Substitutions in a nanobody against thioredoxin domain-containing protein 12

The target was thioredoxin domain-containing protein 12 from lice (Phthiraptera), possibly a single domain of it: MGKIESKEKIYWVNDIEKAVLIAGFTKKPVFLMILKSLCPTCKTLEPEYLQDKDFRILSKFFVMARSVDQKSVEELYAVDGHYVPRILFLDSSGKPMEEFYNSTAKKPEAKYFYPQAEEVVGSMRNVLYHFYSTTKNEE

The starting nanobody, numbered sequentially along the chain, was: QVQLVESGGGLVQPRGSLRLSCAASGFTLSNFLVSWYRQAPGKEREMVSTIIVNVGLTNYSDSVKGRFTISRDNAKNTVYLHMNSLKPEDTAVYYCNARNRSLDPWGQGTQVTVSS

The two are predicted to dock like this:
């Protein structure tokens, strides 16, 4: 195993309306991460997600959207509350796919909070499987 | 024992084609992310293409998009990289990697050399 790492970068879209437009053109789901700049938990967790190799690979199959201190986004996507960080998934038309939340959440009132990268990766895989459930993917 | 074996590399002329194989033994690829990476001398290893095996979804780096195709053959437990319109810049050792949360095996690599 070589020690040379890939220089893969995640291209973040900071404007949700632009992210939804791109998602429509590319027929991809949207990964939406809602953060605040004065959020210690966000500062701890975001780097842990970004360092996860599976997260980085799977991100290529989403439009990656990131909101920081954007009140309109925080309110529009307040599915179960206003806490941060929140991770939601939107379909290619920008509609929240609310059924994709952290299934291991200990608190039912914070379903879109992910304390570990593994849980985020699990939801990302489930979203992608959903998008291709109507195509022929024989296994 | 968990193993990935790459094959199909070789010397080819520009605008030529090659098909690389990544065969898995000791485990089934169906629940894995399979990626091809390449590393040219003196450069960092870079991801070339990825397939989510159980759904068949594929992605390509900008440098190979439109020229390379990744595919799977579940019956042979193998992932392929079909490389077309090869350029000298594609010269590298090509590595196959399979990932899930438990395993992260790598192949030993196969050399592709595009001469002019």
């Amino acid at each position: 195993m070589g020690k040379i790492e890939s220089k893969e970068k995640i291209y973040w879209v900071n404007d949700i309306e632009k992210a939804v437009l791109i998602a429509g053109f590319t027929k991809k789901p949207v990964f939406l991460m809602i953060l605040k700049s004065l959020c210690p938990t966000c500062k701890t967790l975001e780097p842990e997600y970004l360092q996860d190799k599976d997260f980085r690979i799977l991100s290529k199959f989403f439009v990656m959207a990131r909101s920081v201190d954007q009140k309109s986004v925080e309110e529009l996507y307040a599915v179960d509350g206003h806490y941060v960080p929140r991770i939601l998934f939107l379909d290619s038309s920008g509609k929240p796919m609310e059924e994709f939340y952290n299934s291991t959440a200990k608190k039912p009132e914070a379903k879109y909070f992910y304390p570990q990268a593994e849980e985020v990766v699990g939801s990302m895989r489930n979203v992608l499987y959903h998008f291709y459930s109507t195509t022929k993917n024989e296994e | 024992q968990v193993q990935l074996v790459e094959s199909g590399g070789g010397l080819v002329q520009p605008r030529g084609s090659l098909r690389l194989s990544c065969a898995a033994s000791g485990f089934t690829l169906s629940n894995f992310l399979v990626s091809w990476y390449r590393q040219a001398p003196g450069k960092e290893r870079e991801m070339v293409s990825t397939i989510i095996v159980n759904v068949g979804l594929t992605n390509y780096s900008d440098s190979v998009k439109g020229r390379f195709t990744i595919s799977r053959d579940n019956a042979k437990n193998t992932v392929y990289l079909h490389m077309n319109s090869l350029k000298p810049e594609d010269t590298a050792v090509y590595y196959c990697n399979a990932r899930n949360r438990s395993l992260d095996p790598w192949g030993q690599g196969t050399q592709v050399t595009v001469s002019s």

All structures and binding effects described here were predicted by computation, and none was measured in an experiment.

The first candidate changed the binder's asparagine 31 to isoleucine in CDR1 and asparagine 54 to histidine in CDR2, and was a poorer predicted binder than the start. His54 settled against target Tyr129, which the asparagine had only grazed. However, position 31 lost its backbone hydrogen bond to target Arg125, and binder Arg101 lost a salt bridge to target Asp52. These polar losses may have outweighed the new packing, and the starting design remained the current lead.

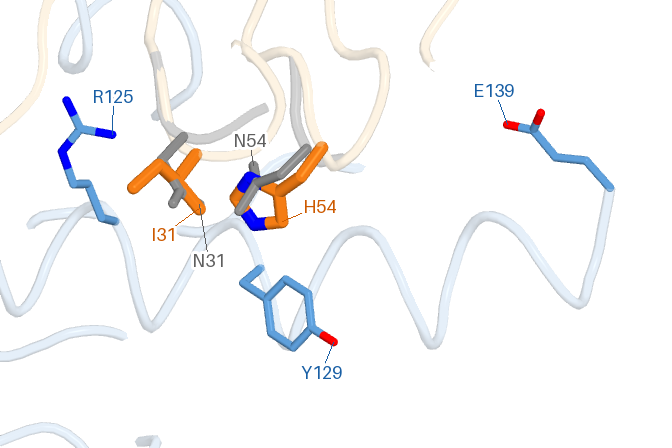
Asparagine 31 to isoleucine and asparagine 54 to histidine near target Arg125 and Tyr129, with old side chains gray, new ones orange and target residues blue. Only one of the repeated predictions is pictured each time, with dashes for its possible hydrogen bonds; only those that persist from model to model count as bonds in the text.

Asparagine 54 to isoleucine with asparagine 59 to arginine, both in CDR2, was predicted to be strongly deleterious. Binder Asn59 had rested against target Lys60 and Phe61. An arginine there might repel the lysine, but no reliable arrangement of the complex emerged to support that idea.

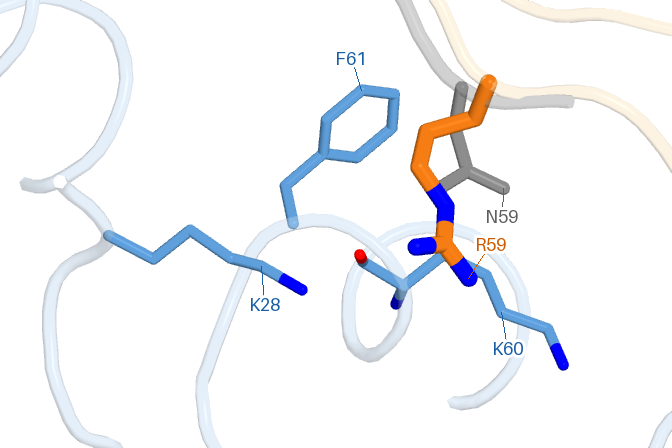
Asparagine 59 to arginine, with target Lys28, Lys60 and Phe61.

Asparagine 59 to isoleucine, made alone, gave a poorer predicted binder. The isoleucine kept both of the asparagine's neighbors and also reached target Ile57, but the nanobody shifted. Binder Leu33, Met47 and Thr50 parted from target Ile57, Lys60 and Phe61, respectively, so a local gain apparently cost packing elsewhere.

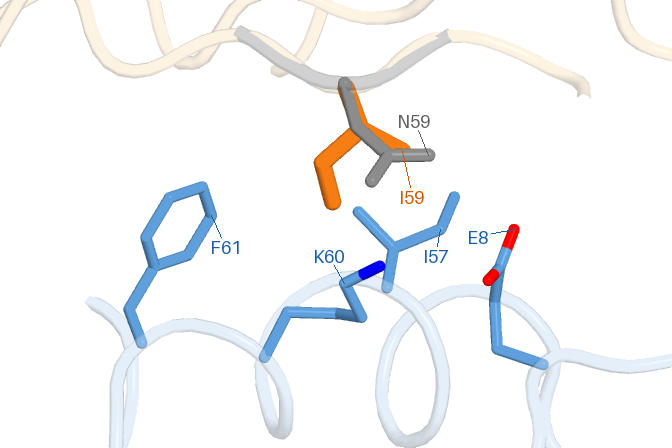
Asparagine 59 to isoleucine near target Ile57, Lys60 and Phe61, with the old binder overlaid on the new pose.

The next candidate paired asparagine 54 to tyrosine with valine 55 to lysine, a combination predicted to be deleterious. Binder Val55 had offered a nonpolar surface to target Tyr129, whereas the charged Lys55 only brushed target Tyr132, and the new Tyr54 scarcely reached target Asn137. The nanobody also moved, and its Arg101 lost the salt bridges to target Asp52 and Asp54.

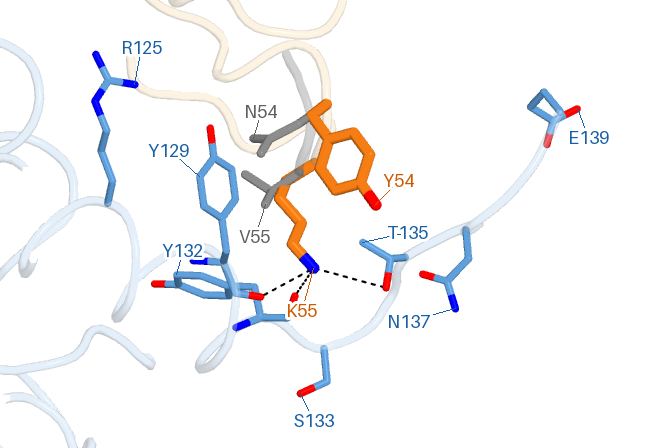
Asparagine 54 to tyrosine and valine 55 to lysine, with target Tyr129, Tyr132 and Asn137.

In CDR3, arginine 99 to asparagine produced a poorer predicted binder. The arginine had formed a salt bridge with target Asp54 and lain against target Ile57 and Lys53, despite sharing the lysine's positive charge. With asparagine, the nanobody adopted a different pose, leaving this position in faint contact with target Arg125, Asn126 and Tyr129. The asparagine seemingly offered nothing to replace the lost anchor.

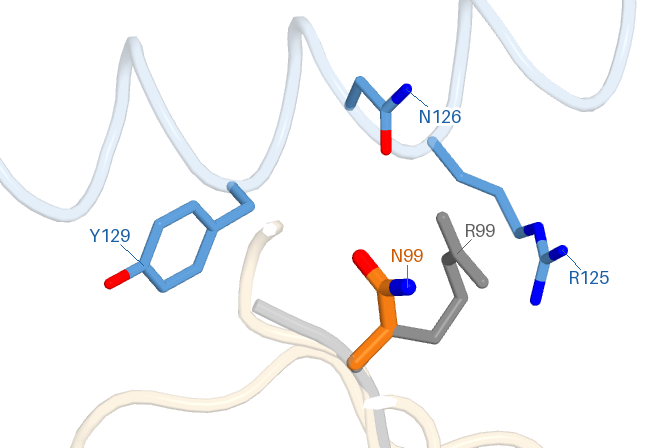
Arginine 99 to asparagine near target Arg125, Asn126 and Tyr129, with the old binder overlaid on the new pose.

Serine 30 to asparagine together with asparagine 59 to glycine made a much poorer predicted binder. Position 30, in CDR1, had no lasting contact in either form. Gly59, lacking a side chain, only skimmed target Ile57 and Phe61. The pose shifted, and binder Met47 and Arg99 left target Lys60 and Lys53, respectively. This suggested that position 59 needed some bulk, although the glycine was not tested alone.

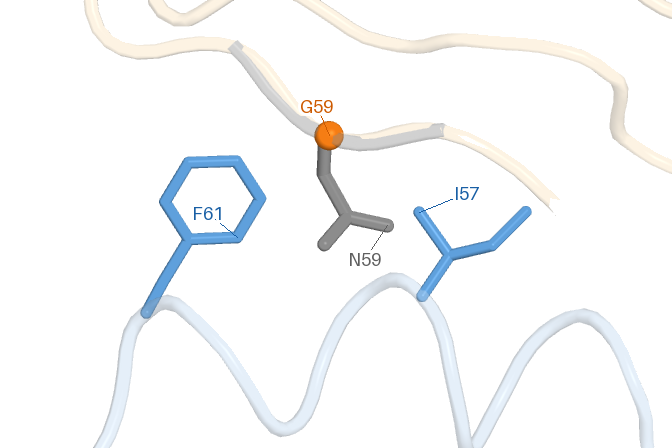
Asparagine 59 to glycine near target Ile57 and Phe61, with the old binder overlaid on the new pose.

Serine 35 to leucine, at the end of CDR1, was predicted to be neutral. Leucine turned a marginal contact with target Ile57 into hydrophobic packing. Meanwhile, binder Arg101 exchanged its salt bridge with target Asp52 for one with Glu118, and binder Met47 lost target Lys60. Gains and losses appeared to cancel, and the substitution was not kept.

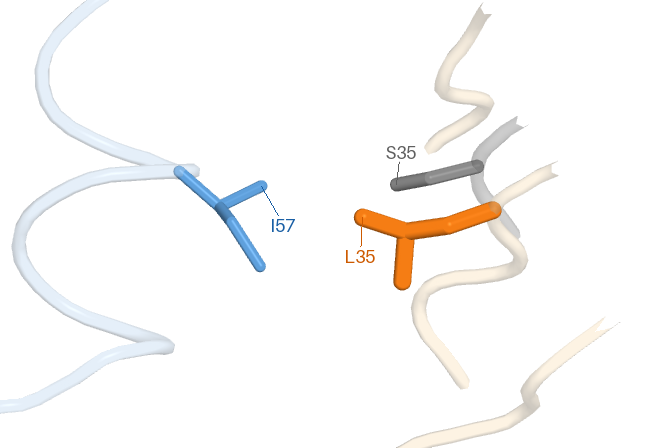
Serine 35 to leucine, with target Ile57.

Nearby in CDR1, leucine 33 to serine was predicted to be deleterious. The leucine had nestled against Ile57 and Leu58 on a target helix, while the small, polar serine hardly met target Ile57 and Arg125. Because this substitution came alone, it was good evidence that the site favored a larger, nonpolar side chain.

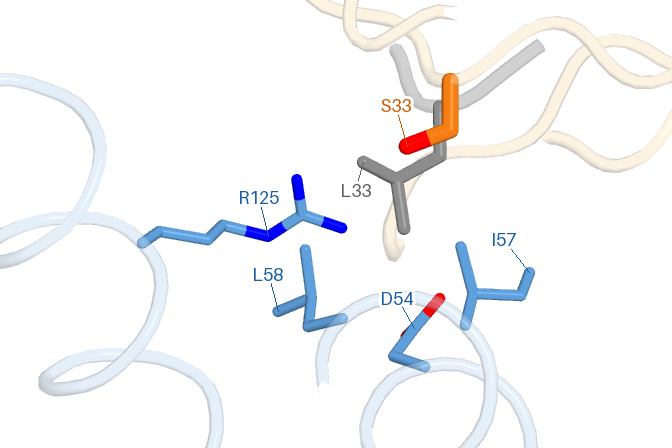
Leucine 33 to serine, with target Ile57, Leu58 and Arg125.

Combining threonine 50 to tyrosine in CDR2 with arginine 101 to lysine in CDR3 yielded a far poorer predicted binder. Tyr50 kept the threonine's contacts with target Ile57 and Phe61 and added a hydrogen bond to the Ile57 backbone. Lys101 stayed against target Glu118 but, although still positive, did not reproduce the salt bridges to target Asp52 and Asp54. The pose shifted, and binder Leu33, Met47 and Asn59 each lost some packing. The bulky ring, the missing salt bridges or both could have been responsible.

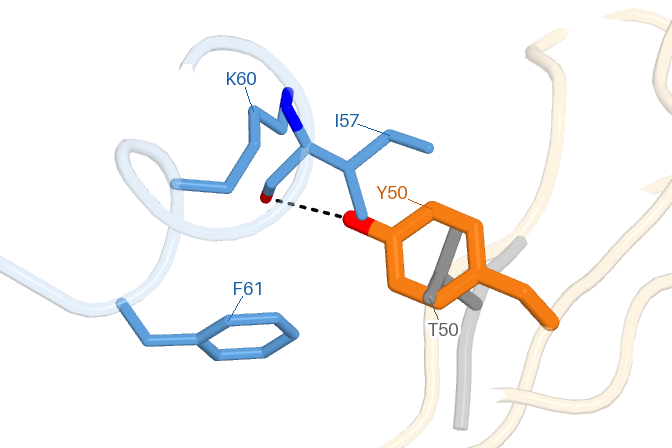
Threonine 50 to tyrosine, with target Ile57, Lys60 and Phe61.

Leucine 33 to asparagine with arginine 101 to methionine was predicted to be strongly deleterious. The complex could not be modelled with confidence, so the new contacts were unknown. Chemically, the pair removed both a hydrophobic partner for target Ile57 and Leu58 and a positive partner for target Asp52 and Asp54.

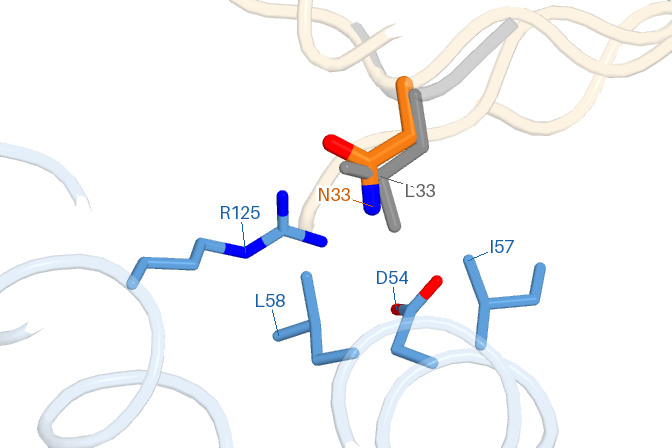
Leucine 33 to asparagine, with target Asp54, Ile57 and Leu58.

A candidate carrying serine 30 to glycine and valine 53 to glycine was a poorer predicted binder. Neither binder position held a steady contact before or after, so the contacts did not explain the result. The glycines may have made CDR1 and CDR2 more flexible.

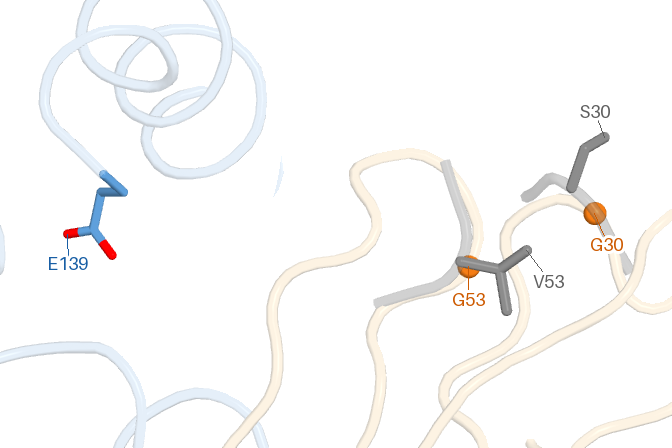
Serine 30 to glycine and valine 53 to glycine, with target Glu139.

Leucine 33 to phenylalanine plus asparagine 59 to tyrosine was predicted to be neutral. Phe33 retained target Ile57 and Leu58 and extended to Asp54 and Arg125, while binder Tyr59 stayed on target Lys60 and Phe61. Binder Thr50, however, lost touch with that Phe61. The rings were accommodated without a clear advantage and were not carried forward.

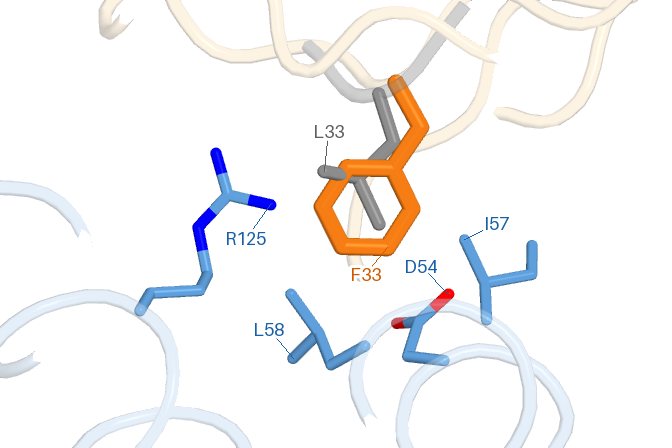
Leucine 33 to phenylalanine, with target Asp54, Ile57, Leu58 and Arg125.

Changing the binder's leucine 33 to isoleucine and leucine 57 to phenylalanine gave a much poorer predicted binder. Its Leu57, in CDR2, had lain against target Phe61 and Tyr132, but the candidate had no trustworthy pose for comparison. Both replacements were hydrophobic, so side-chain shape at one or both sites may have mattered.

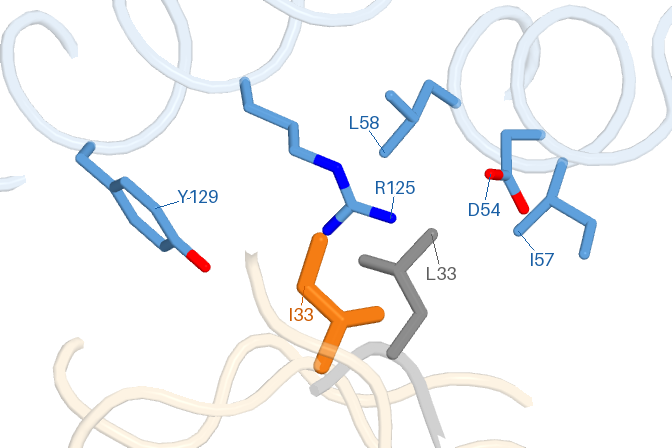
Leucine 33 to isoleucine, with target Ile57, Leu58, Arg125 and Tyr129.

Changing the binder's leucine 57 to alanine was predicted to be beneficial, and this candidate became the current lead. Alanine still reached target Phe61 and Tyr132, while binder Met47 lost its contact with target Lys60. The contacts offered no clear reason for the gain, though they showed that a methyl group was enough to meet both aromatic residues.

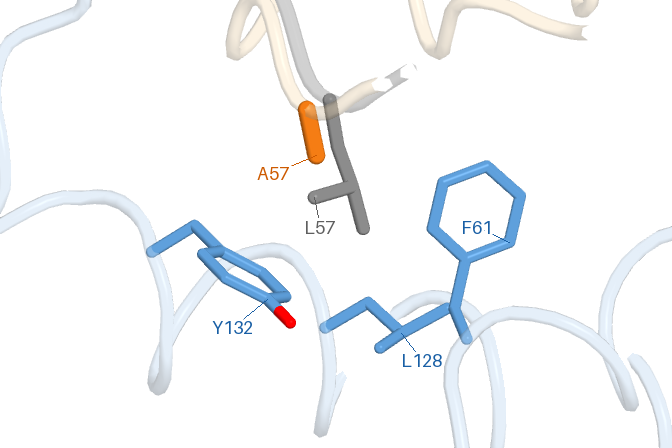
Leucine 57 to alanine, with target Phe61, Leu128 and Tyr132.

On that background, isoleucine 52 to leucine with arginine 99 to serine made a better predicted binder, and both entered the current lead. Leu52, in CDR2, touched target Phe61 and Leu128 as the isoleucine had. Ser99 gave up the salt bridge but hydrogen-bonded to target Asp54 and Arg125, with a backbone hydrogen bond to Arg125 as well. Target Lys53, no longer beside the positive arginine, gained a hydrogen bond with binder Asn97 and packing from binder Trp106. Binder Met47 also regained target Lys60.

Asparagine at position 99 had removed the same charge and been predicted deleterious, so relief of repulsion alone was an unlikely explanation. The smaller serine may have fitted this polar site better, but its contribution could not be separated from that of Leu52.

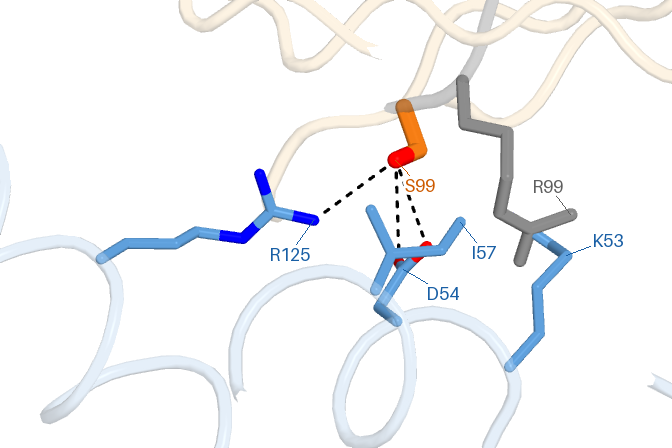
Arginine 99 to serine, with target Lys53, Asp54 and Arg125.

Phenylalanine 32 to alanine in CDR1, together with alanine 57 to leucine, was predicted to be beneficial relative to the current lead, and both were kept. Ala32 lightly touched target Arg125, where the phenylalanine had made no steady contact. The restored binder Leu57 reached target Leu128 as well as Phe61 and Tyr132. Binder Leu33 gained target Asp54, and binder Arg101 gained target Arg125. In exchange, binder Thr50 and Leu52 left target Phe61, and binder Met47 left target Lys60. Since the opposite substitution at position 57 had helped earlier, either its preference depended on the surrounding residues or Ala32 supplied the gain.

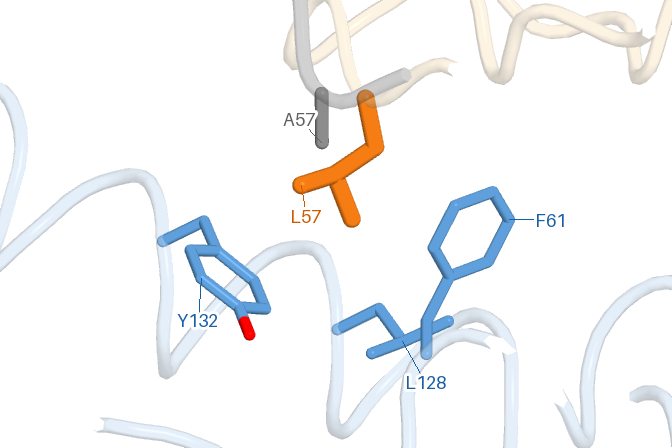
Alanine 57 to leucine, with target Phe61, Leu128 and Tyr132.

This candidate was the best overall, a far better predicted binder than the start, with a confidently modelled interface. Its net substitutions were phenylalanine 32 to alanine, isoleucine 52 to leucine and arginine 99 to serine.

Its sequence was: QVQLVESGGGLVQPRGSLRLSCAASGFTLSNALVSWYRQAPGKEREMVSTILVNVGLTNYSDSVKGRFTISRDNAKNTVYLHMNSLKPEDTAVYYCNASNRSLDPWGQGTQVTVSS

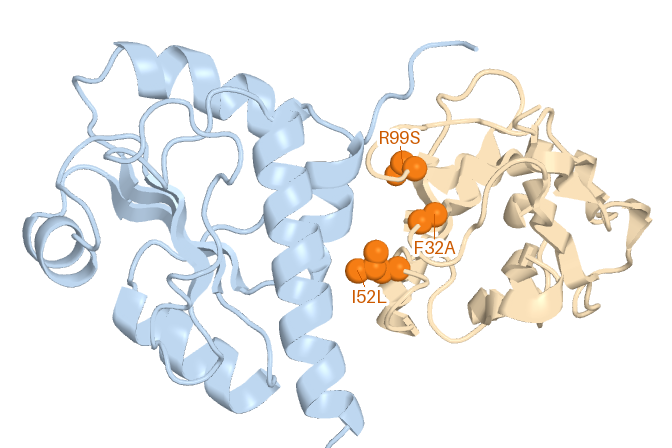
The whole final complex, with the target pale blue, the binder pale orange and side chains that differ from the start as orange spheres.

Taken together, the predictions favored nonpolar packing against the target's helices. Binder Leu33 covered target Ile57 and Leu58, while binder Leu52, Val55 and Leu57 shared the patch formed by target Phe61, Leu128, Tyr129 and Tyr132. Alanine or leucine suited binder position 57, depending on the background. Binder Thr50 and Asn59 supported this packing, and framework Tyr37, Arg45 and Trp106 met target Ile4. In CDR3, the predictions favored polar partners: Ser99 for target Asp54 and Arg125, Asn97 and Asp104 for target Lys53, and Arg101 for target Asn126.

The predictions disfavored serine at binder position 33, isoleucine at 59 and asparagine at 99. Less certainly, because the substitutions came in pairs, they also disfavored replacing Arg101, placing a charge at 55 or 59, adding aromatic bulk at 50 or 57, and introducing glycines into the loops. Every candidate that moved the nanobody to another pose was a poorer predicted binder, even when it gained a local contact.